# Exploring a minibinder against an anti-sigma factor antagonist

The target is a bacterial anti-sigma factor antagonist.

Target sequence: MRERLVVRTNLQIAARHLDKVTIFDISGDIDLATSPQLRKALLREFRELKTPRVVLNLGAVRYIDSSGVASLVEGLKASREVRSRLILFGLNKTVREVLQLSRLVKIFEIYEDEAQSVAS

Starting binder sequence: MDPEAQFREVESYIEKGRRITFEELERAISIYFAIIKNREYFKRQGLTEEALDELEEAFIEFLRQPQ

Predicted complex (target, then binder):
């Protein structure tokens, strides 16, 4: 039996719901084509569900551009509107460089791993 | 669009504040990235170090504001 071709999307978002914390495990590219999916997920958590803490695992994100950053910023602004927290962890070299070179790293709350992100 | 016009466009979004759309935010961030990555080019086109520093500081503060 031979393998079937599987068409993969450029972005996958998997939600894990803990008590008062939602964790999104994100893989792939966050760019013009895919960032609306992330934006919708974040806005639903903050504006509709009022989740107190939303944690993004970015460890499998291969690429992010200005469109992806805009979605993160919109999510951050939404979290502040409802006094919730948006936390990032798992930044690889590529994502970290985008945020550092643009000097936007310090507007985000960033931890090294999931345990710190959930417990803080 | 020329460098001065790009600079002024970002300024206009900062001034507009909470009334900007997501599309405007996306464009503002895109232009801001271009400015940061090409700082020397913008300086050669007539923008001062002070203007660029002030824009960066204002833009970061603008991004910290709630929606």
């Amino acid at each position: 039996m031979r393998e079937r071709l599987v068409v993969r999307t450029n972005l996958q978002i998997a939600a894990r719901h803990l008590d008062k914390v939602t964790i999104f495990d994100i893989s792939g590219d966050i760019d013009l084509a895919t960032s609306p999916q992330l934006r919708k997920a974040l806005l639903r958590e903050f504006r509709e569900l009022k989740t107190p803490r939303v944690v993004l695992n970015l460890g499998a994100v291969r690429y992010i551009d200005s469109s992806g950053v805009a979605s993160l910023v919109e999510g951050l602004k939404a979290s502040r509107e409802v006094r919730s927290r948006l936390i990032l962890f798992g930044l690889n070299k590529t994502v970290r460089e985008v945020l550092q070179l643009s000097r936007l790293v310090k507007i985000f709350e960033i931890y090294e791993d999931e345990a710190q992100s959930v417990a803080s | 669009m020329d460098p001065e016009a790009q600079f002024r466009e970002v300024e206009s979004y900062i001034e507009k504040g909470r009334r900007i759309t997501f599309e405007e935010l996306e464009r503002a961030i895109s232009i801001y990235f271009a400015i940061i990555k090409n700082r020397e080019y913008f300086k050669r086109q007539g923008l001062t170090e002070e203007a660029l520093d002030e824009l960066e500081e204002a833009f970061i503060e603008f991004l910290r504001q709630p929606q």

All structures and binding effects here are computed, reflecting a model's assessment of the interface rather than measurements.

## Arginine 64 to tryptophan, proline 66 to glutamine

Binder Arg64 touches target Ile107 and hydrogen-bonds through its backbone to target Arg80, which binder Pro66 also contacts. Do these replacements improve affinity?

No, predicted affinity is poorer, so the starting design remains the parent. Trp64 keeps the Ile107 contact, but neither new residue holds Arg80, which may explain the decline.

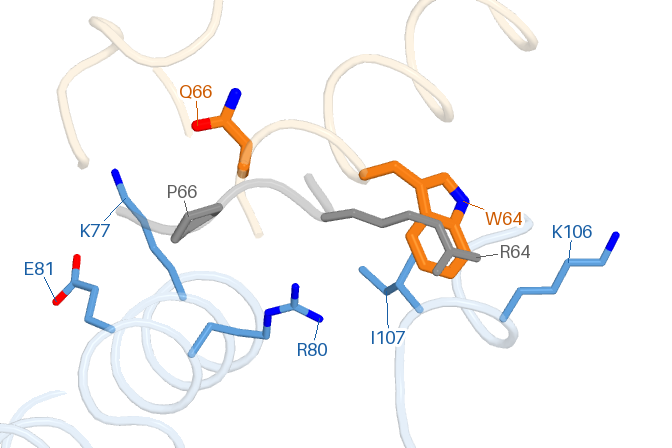
Arginine 64 to tryptophan and proline 66 to glutamine near target Lys77, Arg80 and Ile107, with old side chains gray, new ones orange and target residues blue. Each close-up shows one of several predicted models, with close polar atoms joined by dashes; the text follows the consensus of the predictions, so the two can differ.

## Phenylalanine 22 to tyrosine, leucine 63 to phenylalanine

Binder Phe22 covers target Arg39, Ala70, Ser71 and Glu74, while Leu63 meets target Val73, Leu104 and Ile107. Does this mutant bind more tightly?

No, it is predicted to bind far less tightly. It cannot be placed reliably, so crowding by the larger side chains is only a guess.

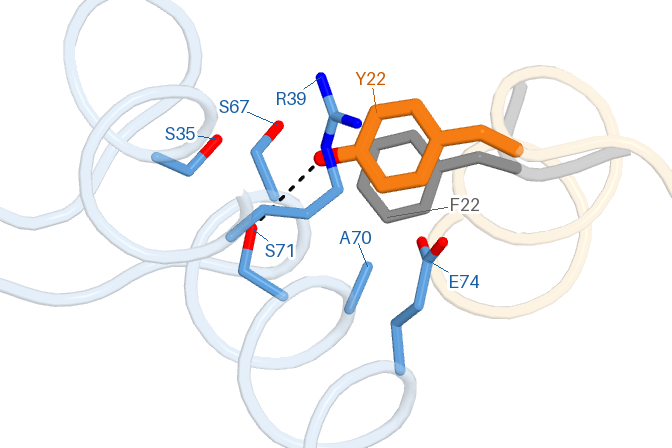
Phenylalanine 22 to tyrosine near target Arg39, Ala70 and Glu74.

## Isoleucine 29 to lysine, leucine 63 to glutamate, glutamine 65 to lysine, glutamine 67 to isoleucine

Binder Ile29 and Leu63 both touch target Val73, and both glutamines contact target Lys77. Does replacing them affect binding?

It seems to: predicted binding weakens sharply. No dependable arrangement emerges, but putting charges against a nonpolar surface is plausibly costly.

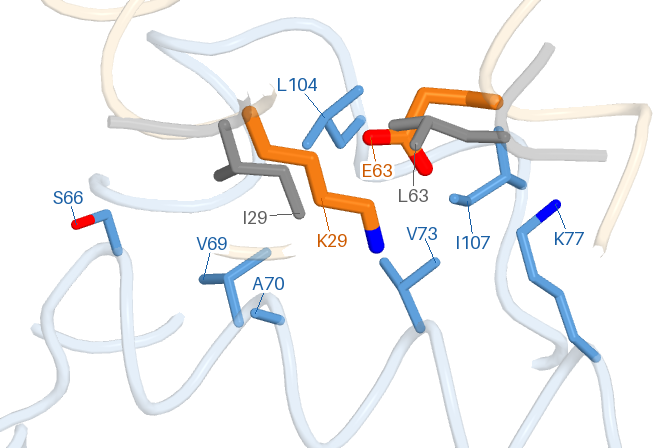
Isoleucine 29 to lysine and leucine 63 to glutamate, overlaid on the parent's pose near target Val69, Val73 and Ile107.

## Phenylalanine 33 to methionine, arginine 64 to leucine

Binder Phe33 rests against target Ser66, Val69, Val98 and Ser102, while Arg64 sits near the target's similarly charged Arg80. Which direction does binding move?

Upward, in the prediction, and this mutant becomes the parent. Met33 keeps those contacts except Val98, and Leu64 lies against Arg80 with the backbone hydrogen bond intact. Reduced repulsion may help, though removing that charge was not enough in the Trp64 mutant.

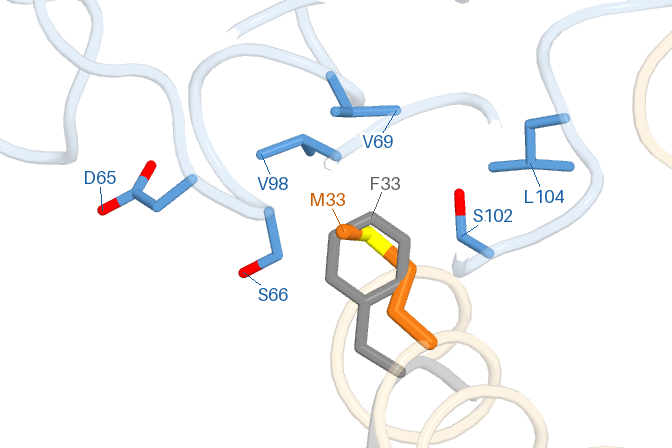
Phenylalanine 33 to methionine near target Ser66, Val69 and Ser102.

## Leucine 25 to glutamate, methionine 33 to histidine

Binder Leu25 grazes target Ala70 and Val73, and Met33 meets target Ser66, Val69 and Ser102. Do polar replacements give better affinity?

No, computed affinity is much poorer. Glu25 forms a salt bridge with target Lys77 but approaches the target's negative Glu74, while His33 keeps only Ser102. Repulsion and lost nonpolar contact probably outweigh the bridge.

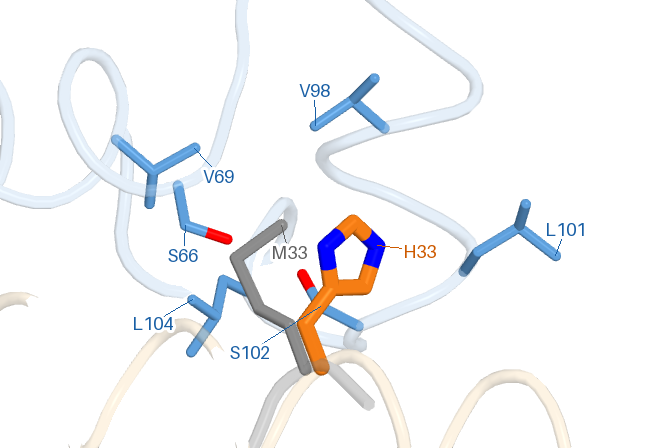
Methionine 33 to histidine near target Ser66, Val69 and Ser102.

## Glutamate 26 to leucine, isoleucine 29 to methionine, serine 30 to leucine, aspartate 53 to tryptophan

Binder Glu26 hydrogen-bonds to target Ser67, and Ile29 touches target Val69, Ala70 and Val73; the other two make little contact. Does this mutant bind more tightly?

No, less tightly, as modelled. Met29 and Leu30 reach target Ser66, but hydrogen bonds to target Ser67, Lys77 and Arg80 are lost. Extra nonpolar bulk apparently fails to compensate.

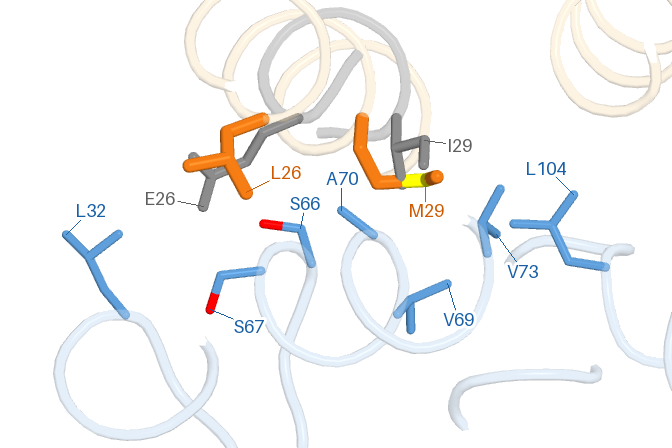
Isoleucine 29 to methionine and glutamate 26 to leucine near target Ser66, Ser67 and Val69.

## Phenylalanine 22 to lysine, glutamate 26 to serine, leucine 63 to methionine, glutamine 65 to tyrosine

In the parent, these residues contact target Arg39, Ser67, Val73 and Lys77, respectively. Do the replacements affect binding?

They seem to: modelled binding weakens greatly. Met63 adds target Leu104, but Lys22 brings positive charge beside Arg39, and Ser26 and Tyr65 lack their predecessors' hydrogen bonds. Repulsion and lost bonds could both contribute.

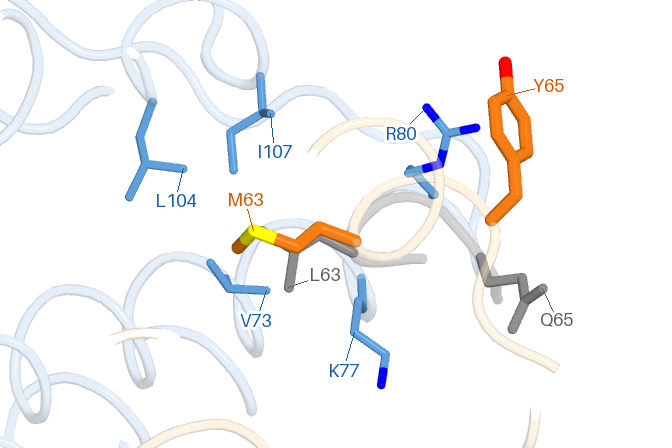
Leucine 63 to methionine and glutamine 65 to tyrosine near target Val73, Lys77 and Arg80.

## Phenylalanine 22 to glutamine, isoleucine 29 to glutamate, isoleucine 36 to glutamine, leucine 64 to valine

Binder Phe22 and Ile29 share target Ala70, Ile36 meets target Ser102 and Arg103, and Leu64 holds target Arg80. Which way does binding move?

Steeply downward, by prediction. Gln22 only skims the surface, Glu29 trades nonpolar contacts for proximity to target Glu74, and binder Glu26 loses its hydrogen bond. This face of the binder's second helix probably tolerates so much polarity poorly.

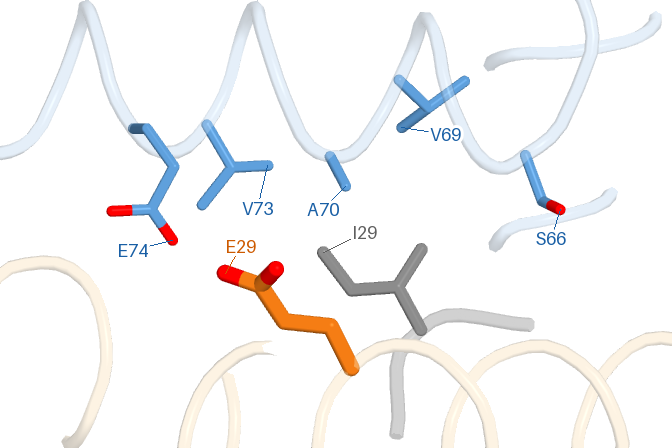
Isoleucine 29 to glutamate near target Val69, Val73 and Glu74.

## Phenylalanine 22 to glutamate, glutamate 26 to serine, isoleucine 36 to phenylalanine, phenylalanine 62 to tryptophan

The first three contact target Arg39, Ser67 and Arg103, respectively, while Phe62 brushes target Lys77. Does this combination improve affinity?

No, expected affinity is poorer. Ser26 keeps the Ser67 hydrogen bond, Phe36 preserves its position's contacts, and Trp62 finds no lasting partner. Glu22 pairs with Arg39 but also nears target Glu74, suggesting that either charge here meets repulsion.

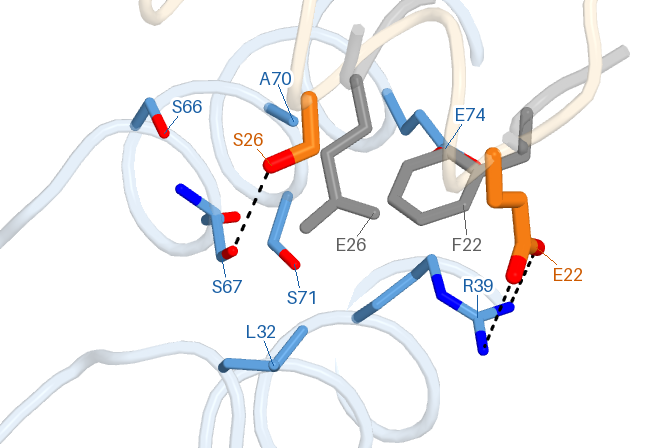
Phenylalanine 22 to glutamate and glutamate 26 to serine near target Arg39, Ser67 and Glu74.

## Phenylalanine 22 to valine, phenylalanine 62 to tyrosine

Binder Phe22 spans target Arg39, Ala70 and Glu74, whereas Phe62 hardly reaches target Lys77. Does this mutant bind more tightly than the parent?

No, it is predicted to bind less tightly. Tyr62 stays peripheral and Val22 retains only Arg39, so valine is probably too short to substitute for the ring.

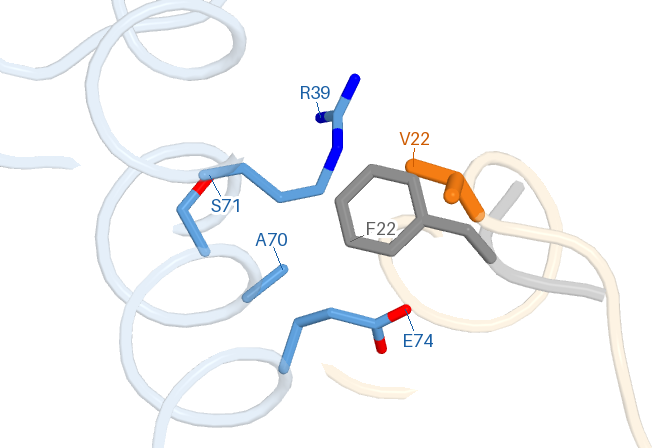
Phenylalanine 22 to valine near target Arg39, Ala70 and Glu74.

## Isoleucine 60 to leucine, leucine 63 to alanine

Binder Ile60 touches target Lys106 and Ile107, and Leu63 contacts target Val73, Lys77 and Ile107. Does this pair of replacements affect binding?

It seems to: computed binding improves, and both carry forward. Ala63 makes only glancing contacts, but Leu60 adds target Leu104, and binder Leu25 settles against target Val73 and Glu74. The smaller alanine may let other residues fit more closely.

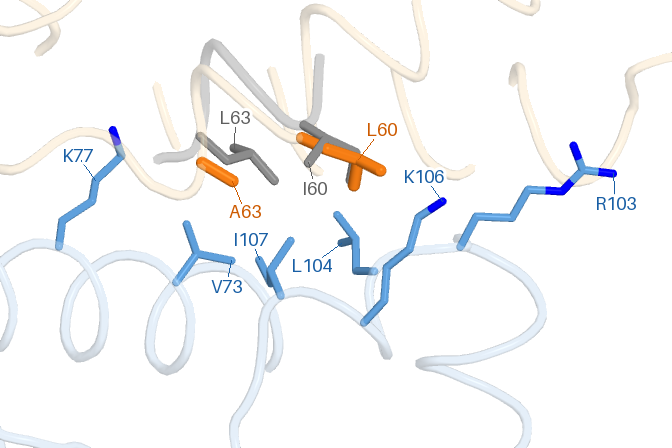
Isoleucine 60 to leucine and leucine 63 to alanine near target Val73, Leu104 and Ile107.

## Leucine 25 to glutamine, alanine 63 to leucine

Binder Leu25 now rests on target Val73 and Glu74, with Ala63 just grazing Val73. Where does binding go with these replacements?

Far downward, in the model. Gln25 hydrogen-bonds to target Glu74 and Lys77, and Leu63 touches Val73, but binder Phe59 and Leu60 lose target Leu104. The new bonds seem a poor exchange for nonpolar packing.

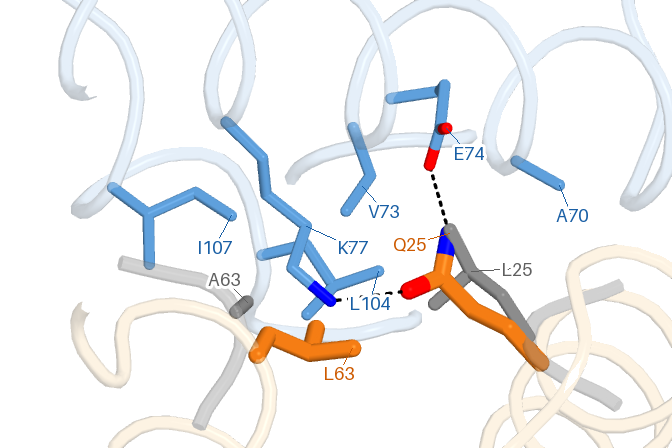
Leucine 25 to glutamine and alanine 63 to leucine near target Val73, Glu74 and Lys77.

## Phenylalanine 22 to leucine, glutamine 65 to tryptophan

Binder Phe22 covers target Arg39, Ala70 and Glu74, and Gln65's backbone hydrogen-bonds to target Lys77. Does this mutant have better affinity?

No, predicted affinity is much poorer. Trp65 preserves the bond, but Leu22 misses Ala70, and binder Leu25, Glu26 and Ile29 each lose contact area. The ring may help seat their whole helix.

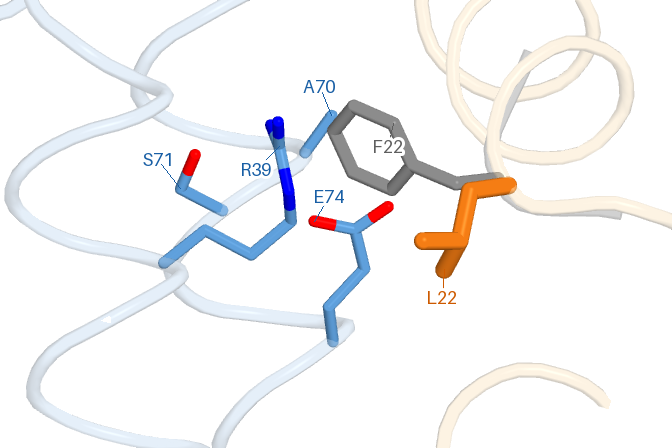
Phenylalanine 22 to leucine near target Arg39, Ala70 and Glu74.

## Glutamate 26 to alanine, arginine 39 to leucine, alanine 63 to arginine, glutamine 65 to leucine

Binder Glu26 and Gln65 hydrogen-bond to target Ser67 and Lys77, respectively. The binder's own Arg39 touches target Arg103, and Ala63 skims target Val73. Is this mutant's binding tighter?

No, it is computed to be far looser. The binder shifts, and although Ala26's backbone bonds to target Ser66, the other new residues lack stable contacts. Arginine may fit badly into alanine's small, largely nonpolar space.

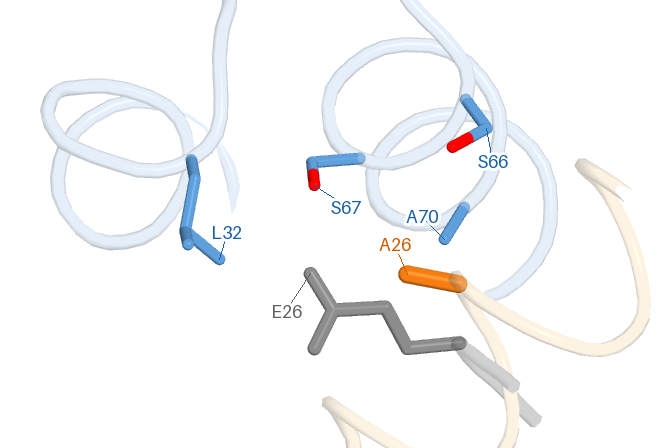
Glutamate 26 to alanine near target Ser66, Ser67 and Ala70.

## Arginine 39 to histidine, glutamate 56 to aspartate, phenylalanine 59 to tyrosine, leucine 64 to histidine

Binder Arg39 touches target Arg103, with which binder Glu56 forms a salt bridge. Phe59 meets target Leu104, and Leu64 meets target Arg80 and Ile107. Does replacing them affect binding?

It seems to: predicted binding weakens severely. The binder's placement is too uncertain for contacts to explain why.

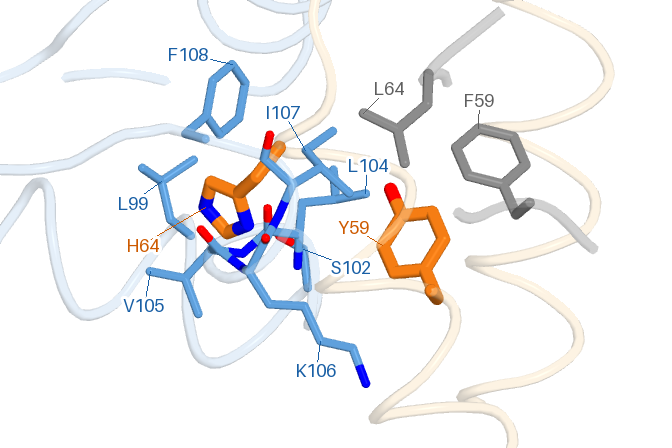
Leucine 64 to histidine and phenylalanine 59 to tyrosine, overlaid on the parent's pose near target Leu104 and Ile107.

## Isoleucine 29 to threonine, serine 30 to alanine, isoleucine 36 to methionine, glutamate 40 to aspartate

Binder Ile29 contacts target Ser66, Val69, Ala70 and Val73, and Ile36 meets target Ser102 and Arg103. Ser30 brushes target Ser66, while Glu40 has no regular target partner. Which direction does binding take?

Upward, as predicted, and these replacements are kept. Thr29 retains Val69 and Ala70, the other three match their predecessors' contacts, and binder Phe62 gains target Lys77. These modest differences do not clearly explain the gain.

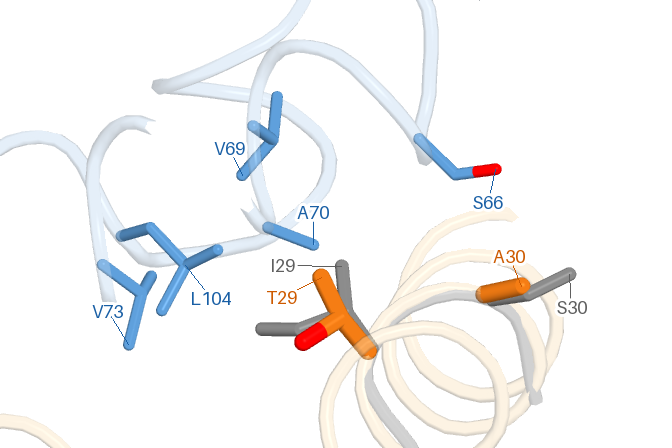
Isoleucine 29 to threonine and serine 30 to alanine near target Ser66, Val69 and Ala70.

## What does this target want from a binder?

That last mutant is the best overall, with far better predicted binding than the starting design.

Final binder sequence: MDPEAQFREVESYIEKGRRITFEELERATAIYMAIMKNRDYFKRQGLTEEALDELEEAFLEFALQPQ

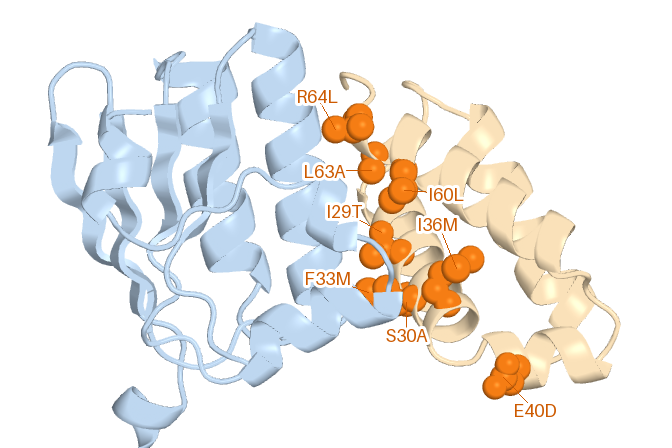
The final complex, with the target pale blue, the binder pale orange and side chains that differ from the start as orange spheres.

The predictions favor a largely nonpolar interface carried by the binder's second and fourth helices. On the second, they favor phenylalanine at 22 across target Arg39, Ala70 and Glu74, leucine at 25 against target Val73, and glutamate at 26 bonding to target Ser67. A compact, uncharged residue suits 29, while flexible methionines at 33 and 36 join the unchanged Tyr32 around target Ser102.

On the fourth helix, they favor Glu56 pairing with target Arg103 and Lys106, nonpolar residues at 59, 60 and 64 over target Leu104 and Ile107, and a small alanine at 63 alongside Leu60. Nearby backbone hydrogen bonds hold target Lys77 and Arg80.

They disfavor replacing the binder's Phe22, making position 25 polar, or putting charge at 29 or 63, even when new hydrogen bonds or salt bridges appear. Every mutant combines replacements, so each single-position preference remains an inference.